The target was an archaeal HTH arsR-type domain-containing protein, possibly a single domain of it, and the starting design was a helical minibinder of 76 residues.

Target sequence: MVTTKQIGTLILIMESLKKKEMSISELQKKLGMKRSTLIYYLGIIEEKGWLSKEVQKNIQGSPTILKFKKKEYEVAGKDLLKKQNEEEQKMLNHPLTFEVLKLLKQDASLTSKELHGKTTDYFRKASHLNWLIQKGLIIQEFKITPEGERFLKENSTNTL

Starting design: GDDEDELLKIIMFLADKYGDDVMRKFAKLVTKLVANAGSKSKKRATADEMIALFEENGIENKDADNLLDHALKLVD

Folding the sequences together gives this model.
């Protein structure tokens, strides 16, 4: 499991392995890292399929050579971006997108509550509205209510 | 966790496009963003630093938005 503080170290390790194959010992020396710590990070990268280990028994000391799996790494990145694009298209093509946009084109003053009452899929309305705002297809405006105006007058000192 | 795993995948993929150096700098800013999660003004300042990094390095808007959205997701 990757934590936020581990990301920088993983990038540094991957940068080194992208440049050339090396043994665990060579990488440890290059990075100045405790062996147990390096093995832990290498395990994370290997679990993702971006690294393989090969013991070279025909070389003195039987070093473990680390090999970067460029193809698997590139596939993982492409698959993530494809999945993100598919989700975006799913949301854009959702009937609620067209219902909300049509309603707001007809009456731009509609509140979130009024939109919920006028659309057909009440279970997903709140998260879908938030998504439309995030993507910039609609905007959310905040207006003070008459009750808020009264609160300000009752709890504020006006200079004049 | 899962949000960090997704961010790592995006960073490593975009490092091939924009270089490892800019992605290492971005990762440092992500750490700073999370450390400042308790301060709205410090989070905003850190996000502004990220945007400046993206502009200095010619990162396309789509990729910059993807990196920023995933970074901000860690502090939601």
């Amino acid at each position: 499991m990757v934590t936020t503080k581990q990301i920088g170290t993983l990038i540094l390790i991957m940068e080194s392995l992208k440049k050339k194959e090396m043994s665990i010992s060579e990488l440890q020396k290059k990075l100045g890292m405790k062996r147990s710590t390096l093995i832990y990070y290498l395990g994370i990268i290997e679990e993702k399929g971006w690294l393989s280990k090969e013991v070279q028994k025909n070389i003195q000391g039987s070093p473990t050579i680390l090999k970067f799996k460029k193809k698997e790494y590139e596939v993982a990145g492409k698959d993530l971006l494809k999945k993100q694009n598919e989700e975006e298209q799913k949301m854009l093509n959702h009937p609620l997108t067209f219902e909300v946009l049509k309603l707001l084109k007809q009456d731009a003053s509609l509140t979130s509550k009024e939109l919920h009452g006028k659309t057909t899929d009440y279970f997903r309305k709140a998260s879908h509205l938030n998504w439309l705002i995030q993507k910039g297809l609609i905007i959310q405006e905040f207006k003070i209510t008459p009750e808020g105006e009264r609160f300000l007058k009752e709890n504020s000192t006006n200079t004049l | 966790g899962d949000d960090e795993d997704e961010l790592l995948k995006i960073i490593m993929f975009l490092a091939d496009k924009y270089g490892d150096d800019v992605m290492r700098k971005f990762a440092k800013l992500v750490t700073k963003l999370v450390a400042n999660a308790g301060s709205k003004s410090k989070k905003r300042a850190t996000a502004d630093e990220m945007i400046a990094l993206f502009e200095e390095n010619g990162i396309e808007n789509k990729d910059a938005d993807n990196l920023l959205d995933h970074a901000l997701k860690l502090v939601d």

The binder's first helix lay across a largely hydrophobic target surface that included Val2, Ile7, Ile11, Met14, Trp50, Tyr73, Leu80 and Leu81. Around it, binder Asp5 formed a salt bridge with target Lys48, binder Asp16 and Asp20 with target Lys18, and binder Arg24 with target Glu15. The fourth helix reached target Gln84.

All structures and binding outcomes here were predicted, and none were measured. Each variant was built on the best design so far, called the parent sequence, and compared with it.

The first substitution, Arg24Glu, replaced a second-helix arginine that lay against target Ile11 and paired with Glu15. Judged against the parent sequence, it was predicted to diminish binding. No reliable bound arrangement emerged, plausibly because an attraction to target Glu15 had become a repulsion.

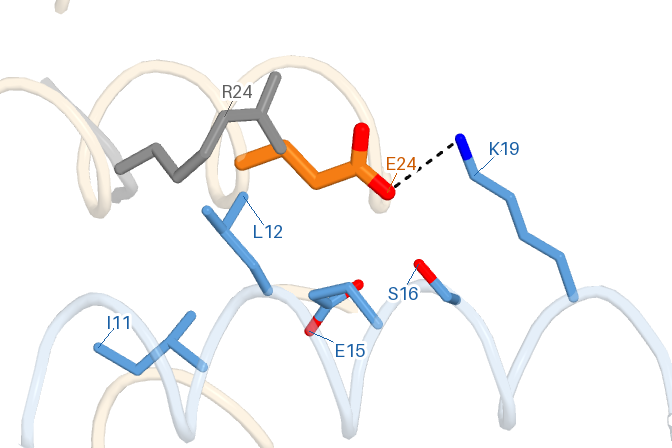
Arg24Glu (old side chain gray, new one orange) is shown near target Ile11, Leu12 and Glu15 (blue). Only one of the repeated predictions is pictured each time, with dashes for its possible hydrogen bonds; the text follows the consensus of the predictions, so the two can differ.

Asn66Lys changed a fourth-helix residue that hydrogen-bonded to target Gln84. Its predicted effect was highly favorable, and it was carried forward. Lysine kept that bond and reached target Leu81, while binder Glu6 and Ile10 gained contact with target Leu80 and Leu81, respectively. Its long aliphatic stem probably helped cover this hydrophobic patch.

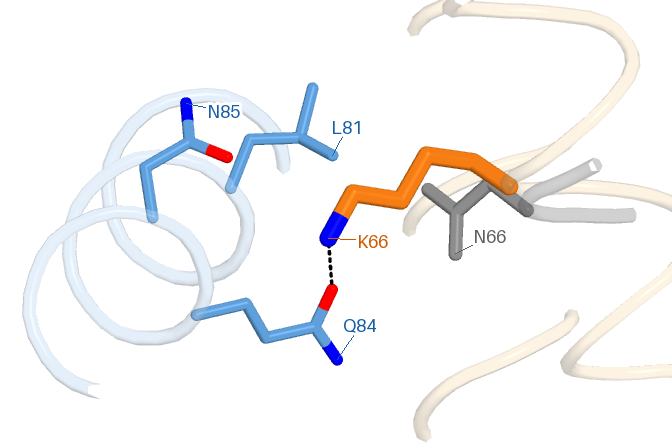
Asn66Lys is shown with target Leu81, Gln84 and Asn85.

Arg24Leu revisited the arginine beside target Ile11 and Glu15. With this substitution, the modeled association deteriorated sharply. Leucine only grazed target Gly8 and Ile11, and several first-helix contacts disappeared. Both replacements at this position sacrificed the salt bridge, suggesting that arginine's reach and positive charge mattered.

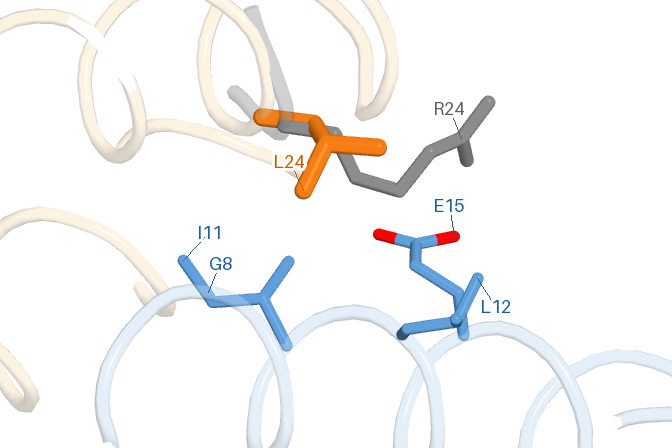
Arg24Leu is shown with target Gly8, Ile11 and Glu15.

Phe13Tyr added a hydroxyl to a first-helix ring resting on target Gly77, Lys78 and Leu81. The modeled complex suggested tighter binding, and this variant became the parent sequence. Tyrosine retained those contacts and added target Glu74, so its polar tip may have suited the charged rim of the patch.

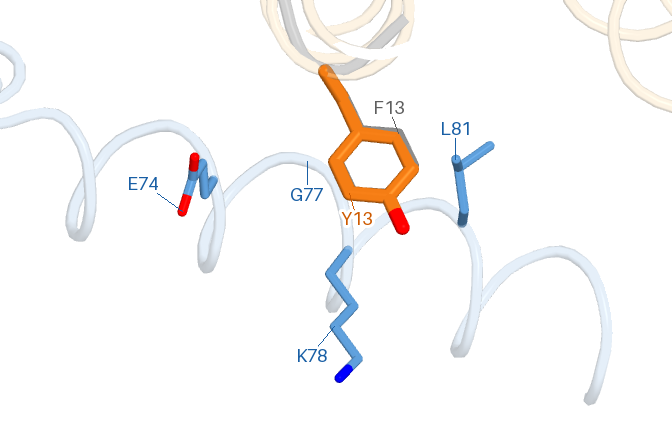
Phe13Tyr is shown with target Glu74, Gly77, Lys78 and Leu81.

Ile10Ala shortened a first-helix side chain nestled against target Leu80 and Leu81. Relative to the parent sequence, predicted binding was greatly diminished. The binder could not be placed with confidence, probably because a methyl group was too small to cover the leucines.

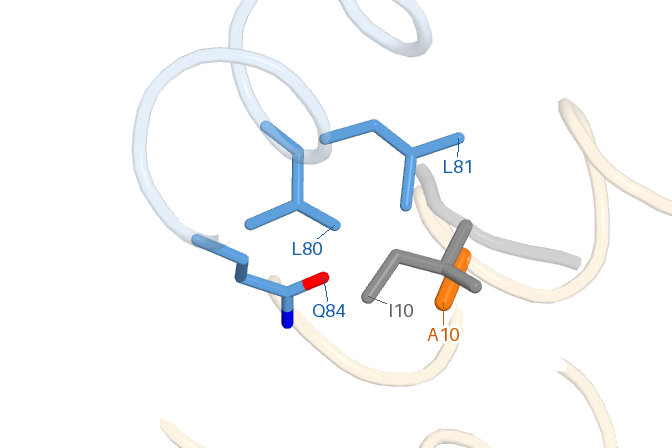
Ile10Ala is shown with target Leu80, Leu81 and Gln84.

Glu4Tyr and Asp5Met came together at the start of the first helix. Glu4 had touched target Val2, Thr3, Thr4 and Ile7, hydrogen-bonding to Thr4, while Asp5 had met target Val2 and paired with Lys48. The pair was computed to be highly unfavorable. No dependable complex formed in the model. Lost polar interactions were a likely cause, though neither substitution could be blamed individually.

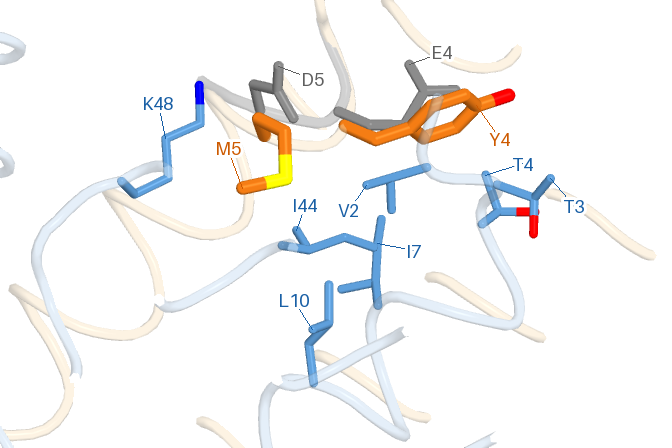
Glu4Tyr and Asp5Met are shown with target Val2, Thr4 and Lys48.

Ile10Asp put a carboxylate where isoleucine had met target Leu80 and Leu81. Here the predicted association deteriorated severely. As with alanine, the placement was uncertain, consistent with a need for a substantial hydrophobic side chain.

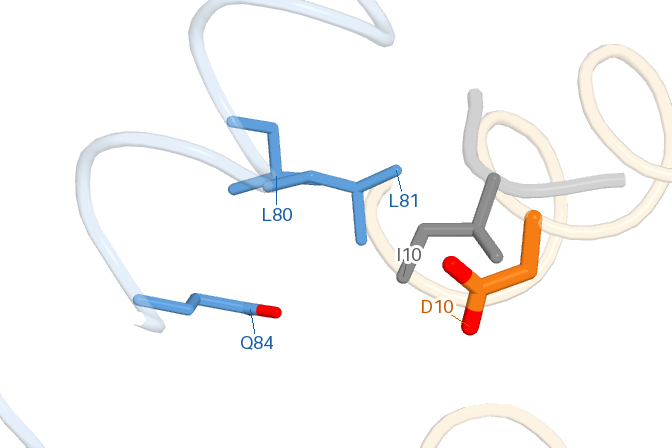
Ile10Asp, overlaid on the parent's pose, is shown with target Leu80, Leu81 and Gln84.

The next variant combined Leu7Met, at a first-helix contact with target Ile7, and Asp69Glu, at a fourth-helix salt bridge with target Lys135. The model suggested looser binding. Both new residues only brushed their partners, and binder Asp16 lost target Tyr73. Despite some contacts gained nearby, either conservative change might have disturbed the fit.

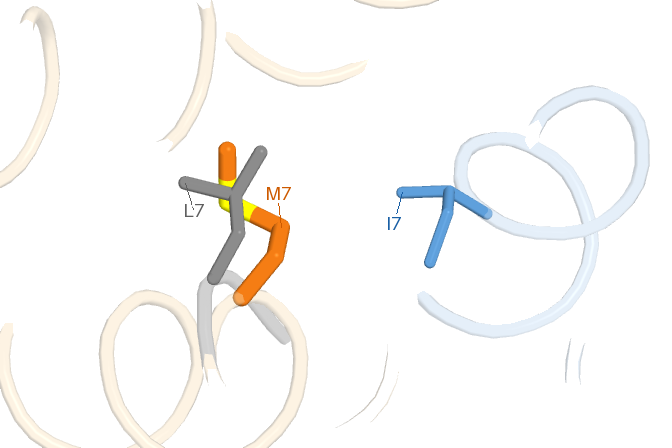
Leu7Met is shown with target Ile7.

Glu6Ile replaced a first-helix glutamate lying against target Leu80. Compared with the parent sequence, it conferred much weaker predicted binding. Isoleucine still touched Leu80, but binder Leu7 lost target Ile7 and binder Asp16 lost target Tyr73. The helix may have shifted, since the local contact did not explain the decline.

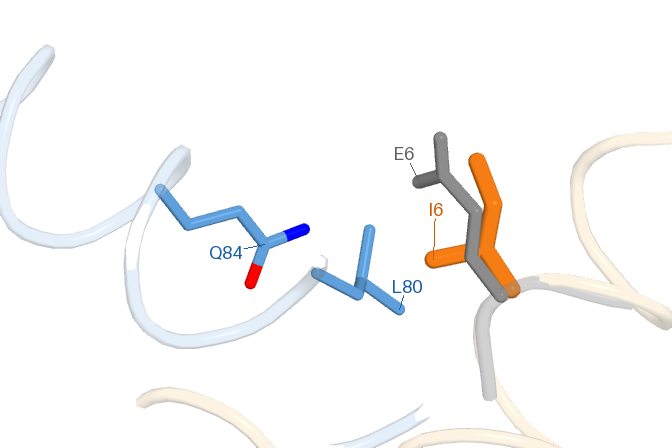
Glu6Ile is shown with target Leu80 and Gln84.

Leu8Ile was paired with Ala15Thr in the first helix. Leu8 had rested on target Lys48 and Trp50, whereas Ala15 had scarcely reached target Lys18. The predicted effect was strongly unfavorable. Isoleucine left Lys48 for target Val2, Ile7 and Leu10 while keeping Trp50, threonine remained marginal, and binder Asp20 switched from target Lys18 to Lys19. Both newcomers branch near the backbone, which helices tend to disfavor, so either could have altered the seating.

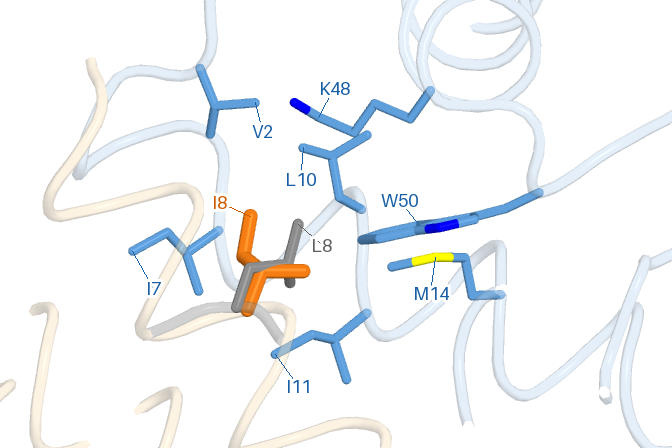
Leu8Ile is shown with target Val2, Ile7, Leu10, Lys48 and Trp50.

His70Glu altered a fourth-helix residue hydrogen-bonded to target Gln84. With it, the computed association worsened greatly. Glutamate found no lasting partner, and binder Asp16 lost its hydrogen bond to target Tyr73. Histidine had probably helped secure this edge of the interface.

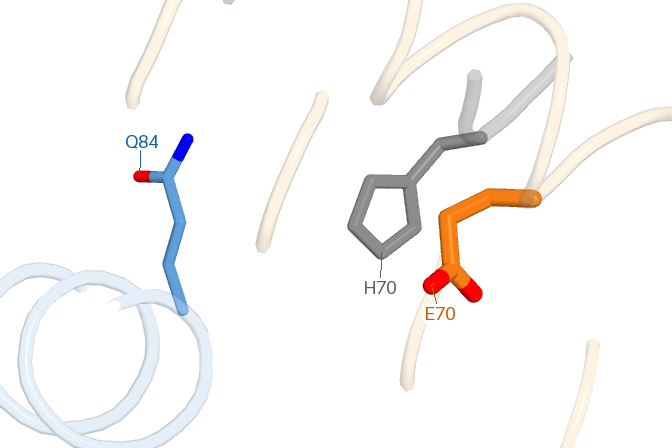
His70Glu is shown with target Gln84.

Glu6Phe introduced an aromatic ring at the glutamate's contact with target Leu80. The modeling pointed to far looser binding. No convincing pose was found. Taken with Glu6Ile, this suggested that the position favored a flexible, polar residue despite its hydrophobic neighbor.

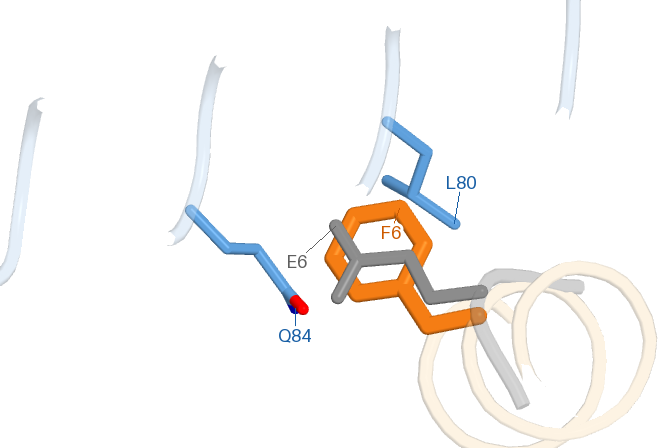
Glu6Phe is shown with target Leu80 and Gln84.

Glu4Gln neutralized the residue that touched target Val2, Thr3, Thr4 and Ile7. Against the parent sequence, it was predicted to reduce binding. Glutamine preserved the hydrogen bond to Thr4 but lost Ile7. The missing charge may have mattered, because a carboxylate is a stronger hydrogen-bond acceptor than an amide.

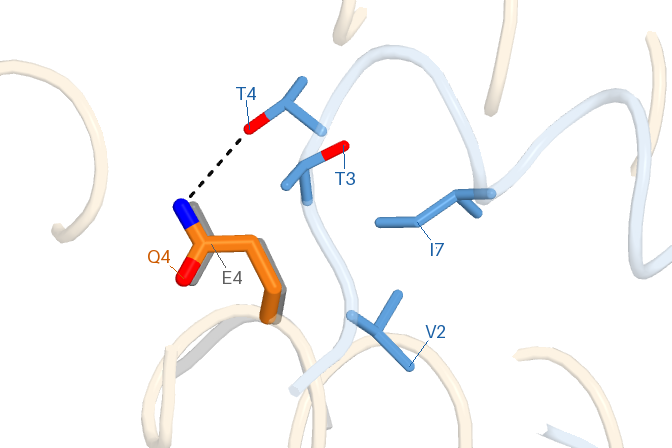
Glu4Gln is shown with target Val2, Thr3, Thr4 and Ile7.

Lys9Thr and Asp20Trp were introduced together. Lys9, in the first helix, had lain on target Trp50 and Leu80. Asp20, in the second, had paired with target Lys18 but sat against the similarly charged Glu15. The prediction was favorable, and both substitutions entered the parent sequence. Threonine added target Ala76, tryptophan spread across target Ile11, Met14, Glu15, Lys18 and Phe68, and binder Asp16 gained a salt bridge with target Lys70. Broader packing and relief of repulsion plausibly outweighed the lost Lys18 pairing, although the credit could not be divided.

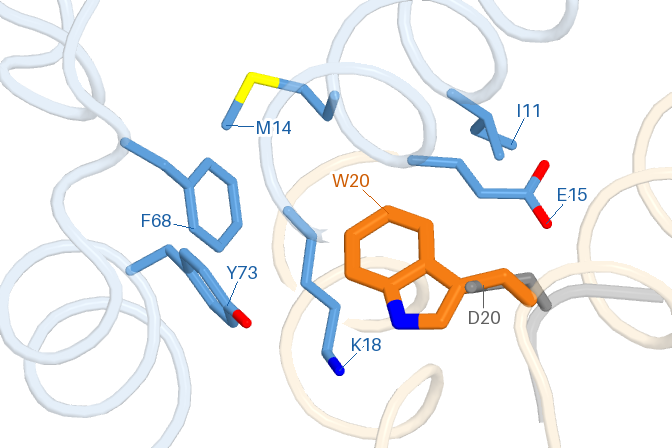
Asp20Trp is shown with target Ile11, Met14, Glu15, Lys18 and Phe68.

Met12Ile and Val30Asn changed a first-helix residue contacting target Met14, Trp50 and Tyr73 and a second-helix residue just reaching target Thr4. The modeled association seemed to hold, and the parent sequence was retained. Isoleucine traded Trp50 for target Ile11, perhaps an even hydrophobic exchange, while asparagine stayed peripheral.

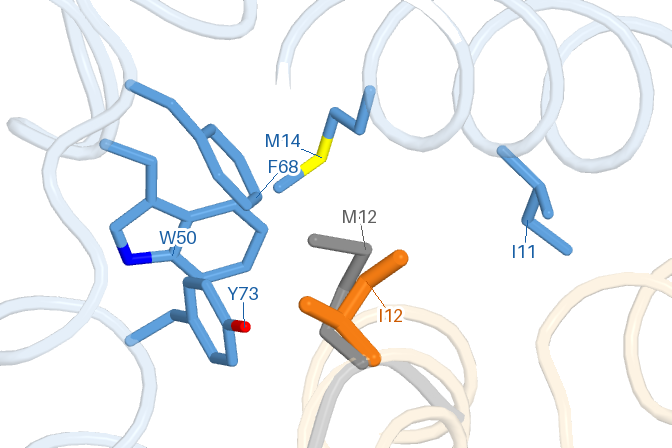
Met12Ile is shown with target Ile11, Met14, Trp50 and Tyr73.

Asp5Ser accompanied Ile10Pro. Asp5 had bonded to the backbone of target Val2 and paired with Lys48, and Ile10 had covered target Leu80 and Leu81. The calculation indicated far looser binding. It yielded no trustworthy pose. Proline probably disrupted the helix at an already sensitive position, but serine's loss of the salt bridge could also have contributed.

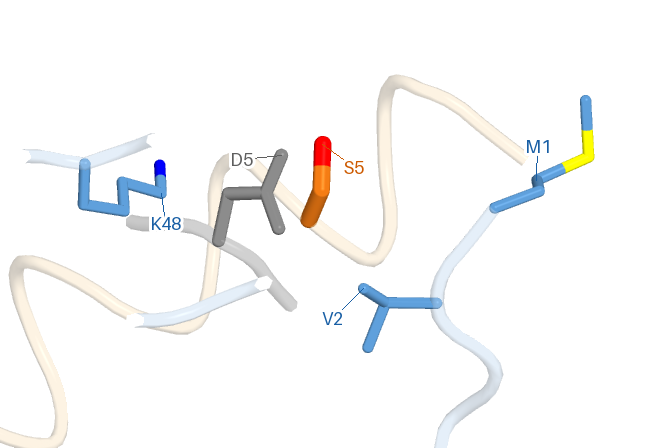
Asp5Ser is shown with target Met1, Val2 and Lys48.

Asp21Ser changed a second-helix residue at the fringe of target Glu15. Judged against the parent sequence, it left predicted binding essentially unchanged and was not kept. Serine was equally remote, so this position probably contributed little.

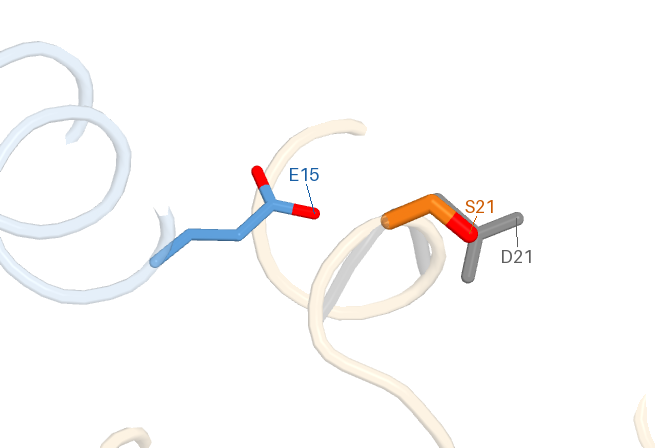
Asp21Ser is shown with target Glu15.

Asp5Glu lengthened the acid that engaged target Val2 and Lys48. It had no appreciable predicted effect, and the parent sequence stood. Glutamate moved the backbone hydrogen bond to target Met1 but kept the salt bridge, suggesting that charge mattered more than length.

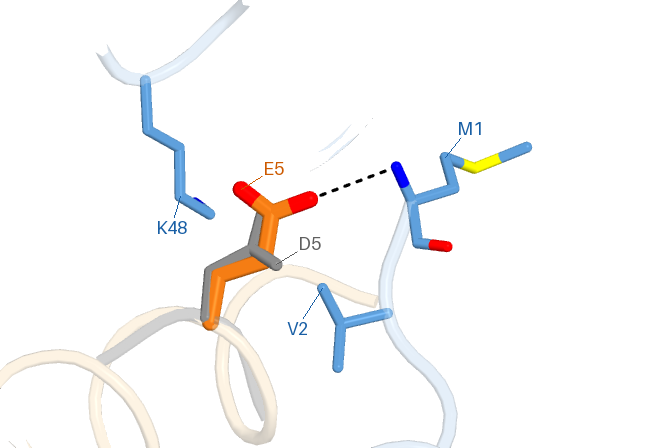
Asp5Glu is shown with target Met1, Val2 and Lys48.

Glu4Asp with Asp5Glu swapped the neighboring acids, which had contacted target Val2 through Thr4, Ile7 and Lys48. The modeled association again seemed to hold, so neither was adopted. Aspartate bonded to target Thr4, including its backbone, and glutamate kept Lys48. Aspartate lost target Ile7 just as glutamine had, hinting that Glu4Gln had suffered mainly from losing its charge.

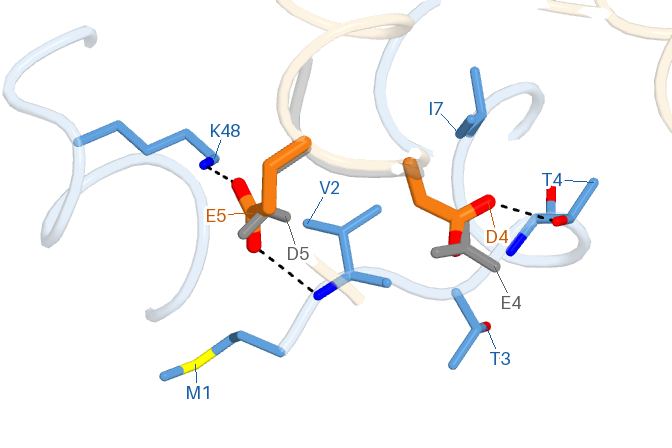
Glu4Asp and Asp5Glu are shown with target Val2, Thr4, Ile7 and Lys48.

The best design therefore carried Lys9Thr, Phe13Tyr, Asp20Trp and Asn66Lys. Its interface was modeled with confidence, and it was predicted to bind far better than the starting design.

Final design: GDDEDELLTIIMYLADKYGWDVMRKFAKLVTKLVANAGSKSKKRATADEMIALFEENGIENKDADKLLDHALKLVD

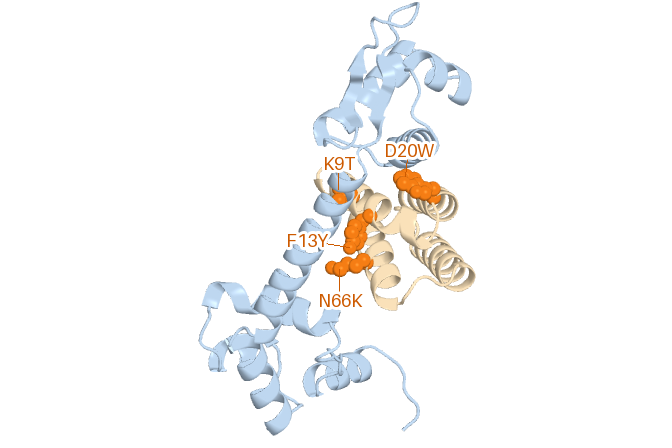
The final complex is shown with the target pale blue, the binder pale orange and the substituted side chains as orange spheres.

Overall, the predictions favored a hydrophobic first-helix face bordered by well-matched polar residues. Binder Ile10 covered target Leu80 and Leu81, with Tyr13 alongside, while binder Leu7, Leu8, Ile11 and Met12 continued the packing. Binder Trp20, supported only in combination with Thr9, extended it toward target Met14 and Phe68. Around this core, the models preferred acids at binder positions 4 and 5 for target Thr4 and Lys48, Arg24 opposite target Glu15, and Lys66 and His70 beside target Gln84. They disfavored small or charged replacements for Ile10, hydrophobic residues at position 6, neutralizing position 4, and giving up Arg24 or His70.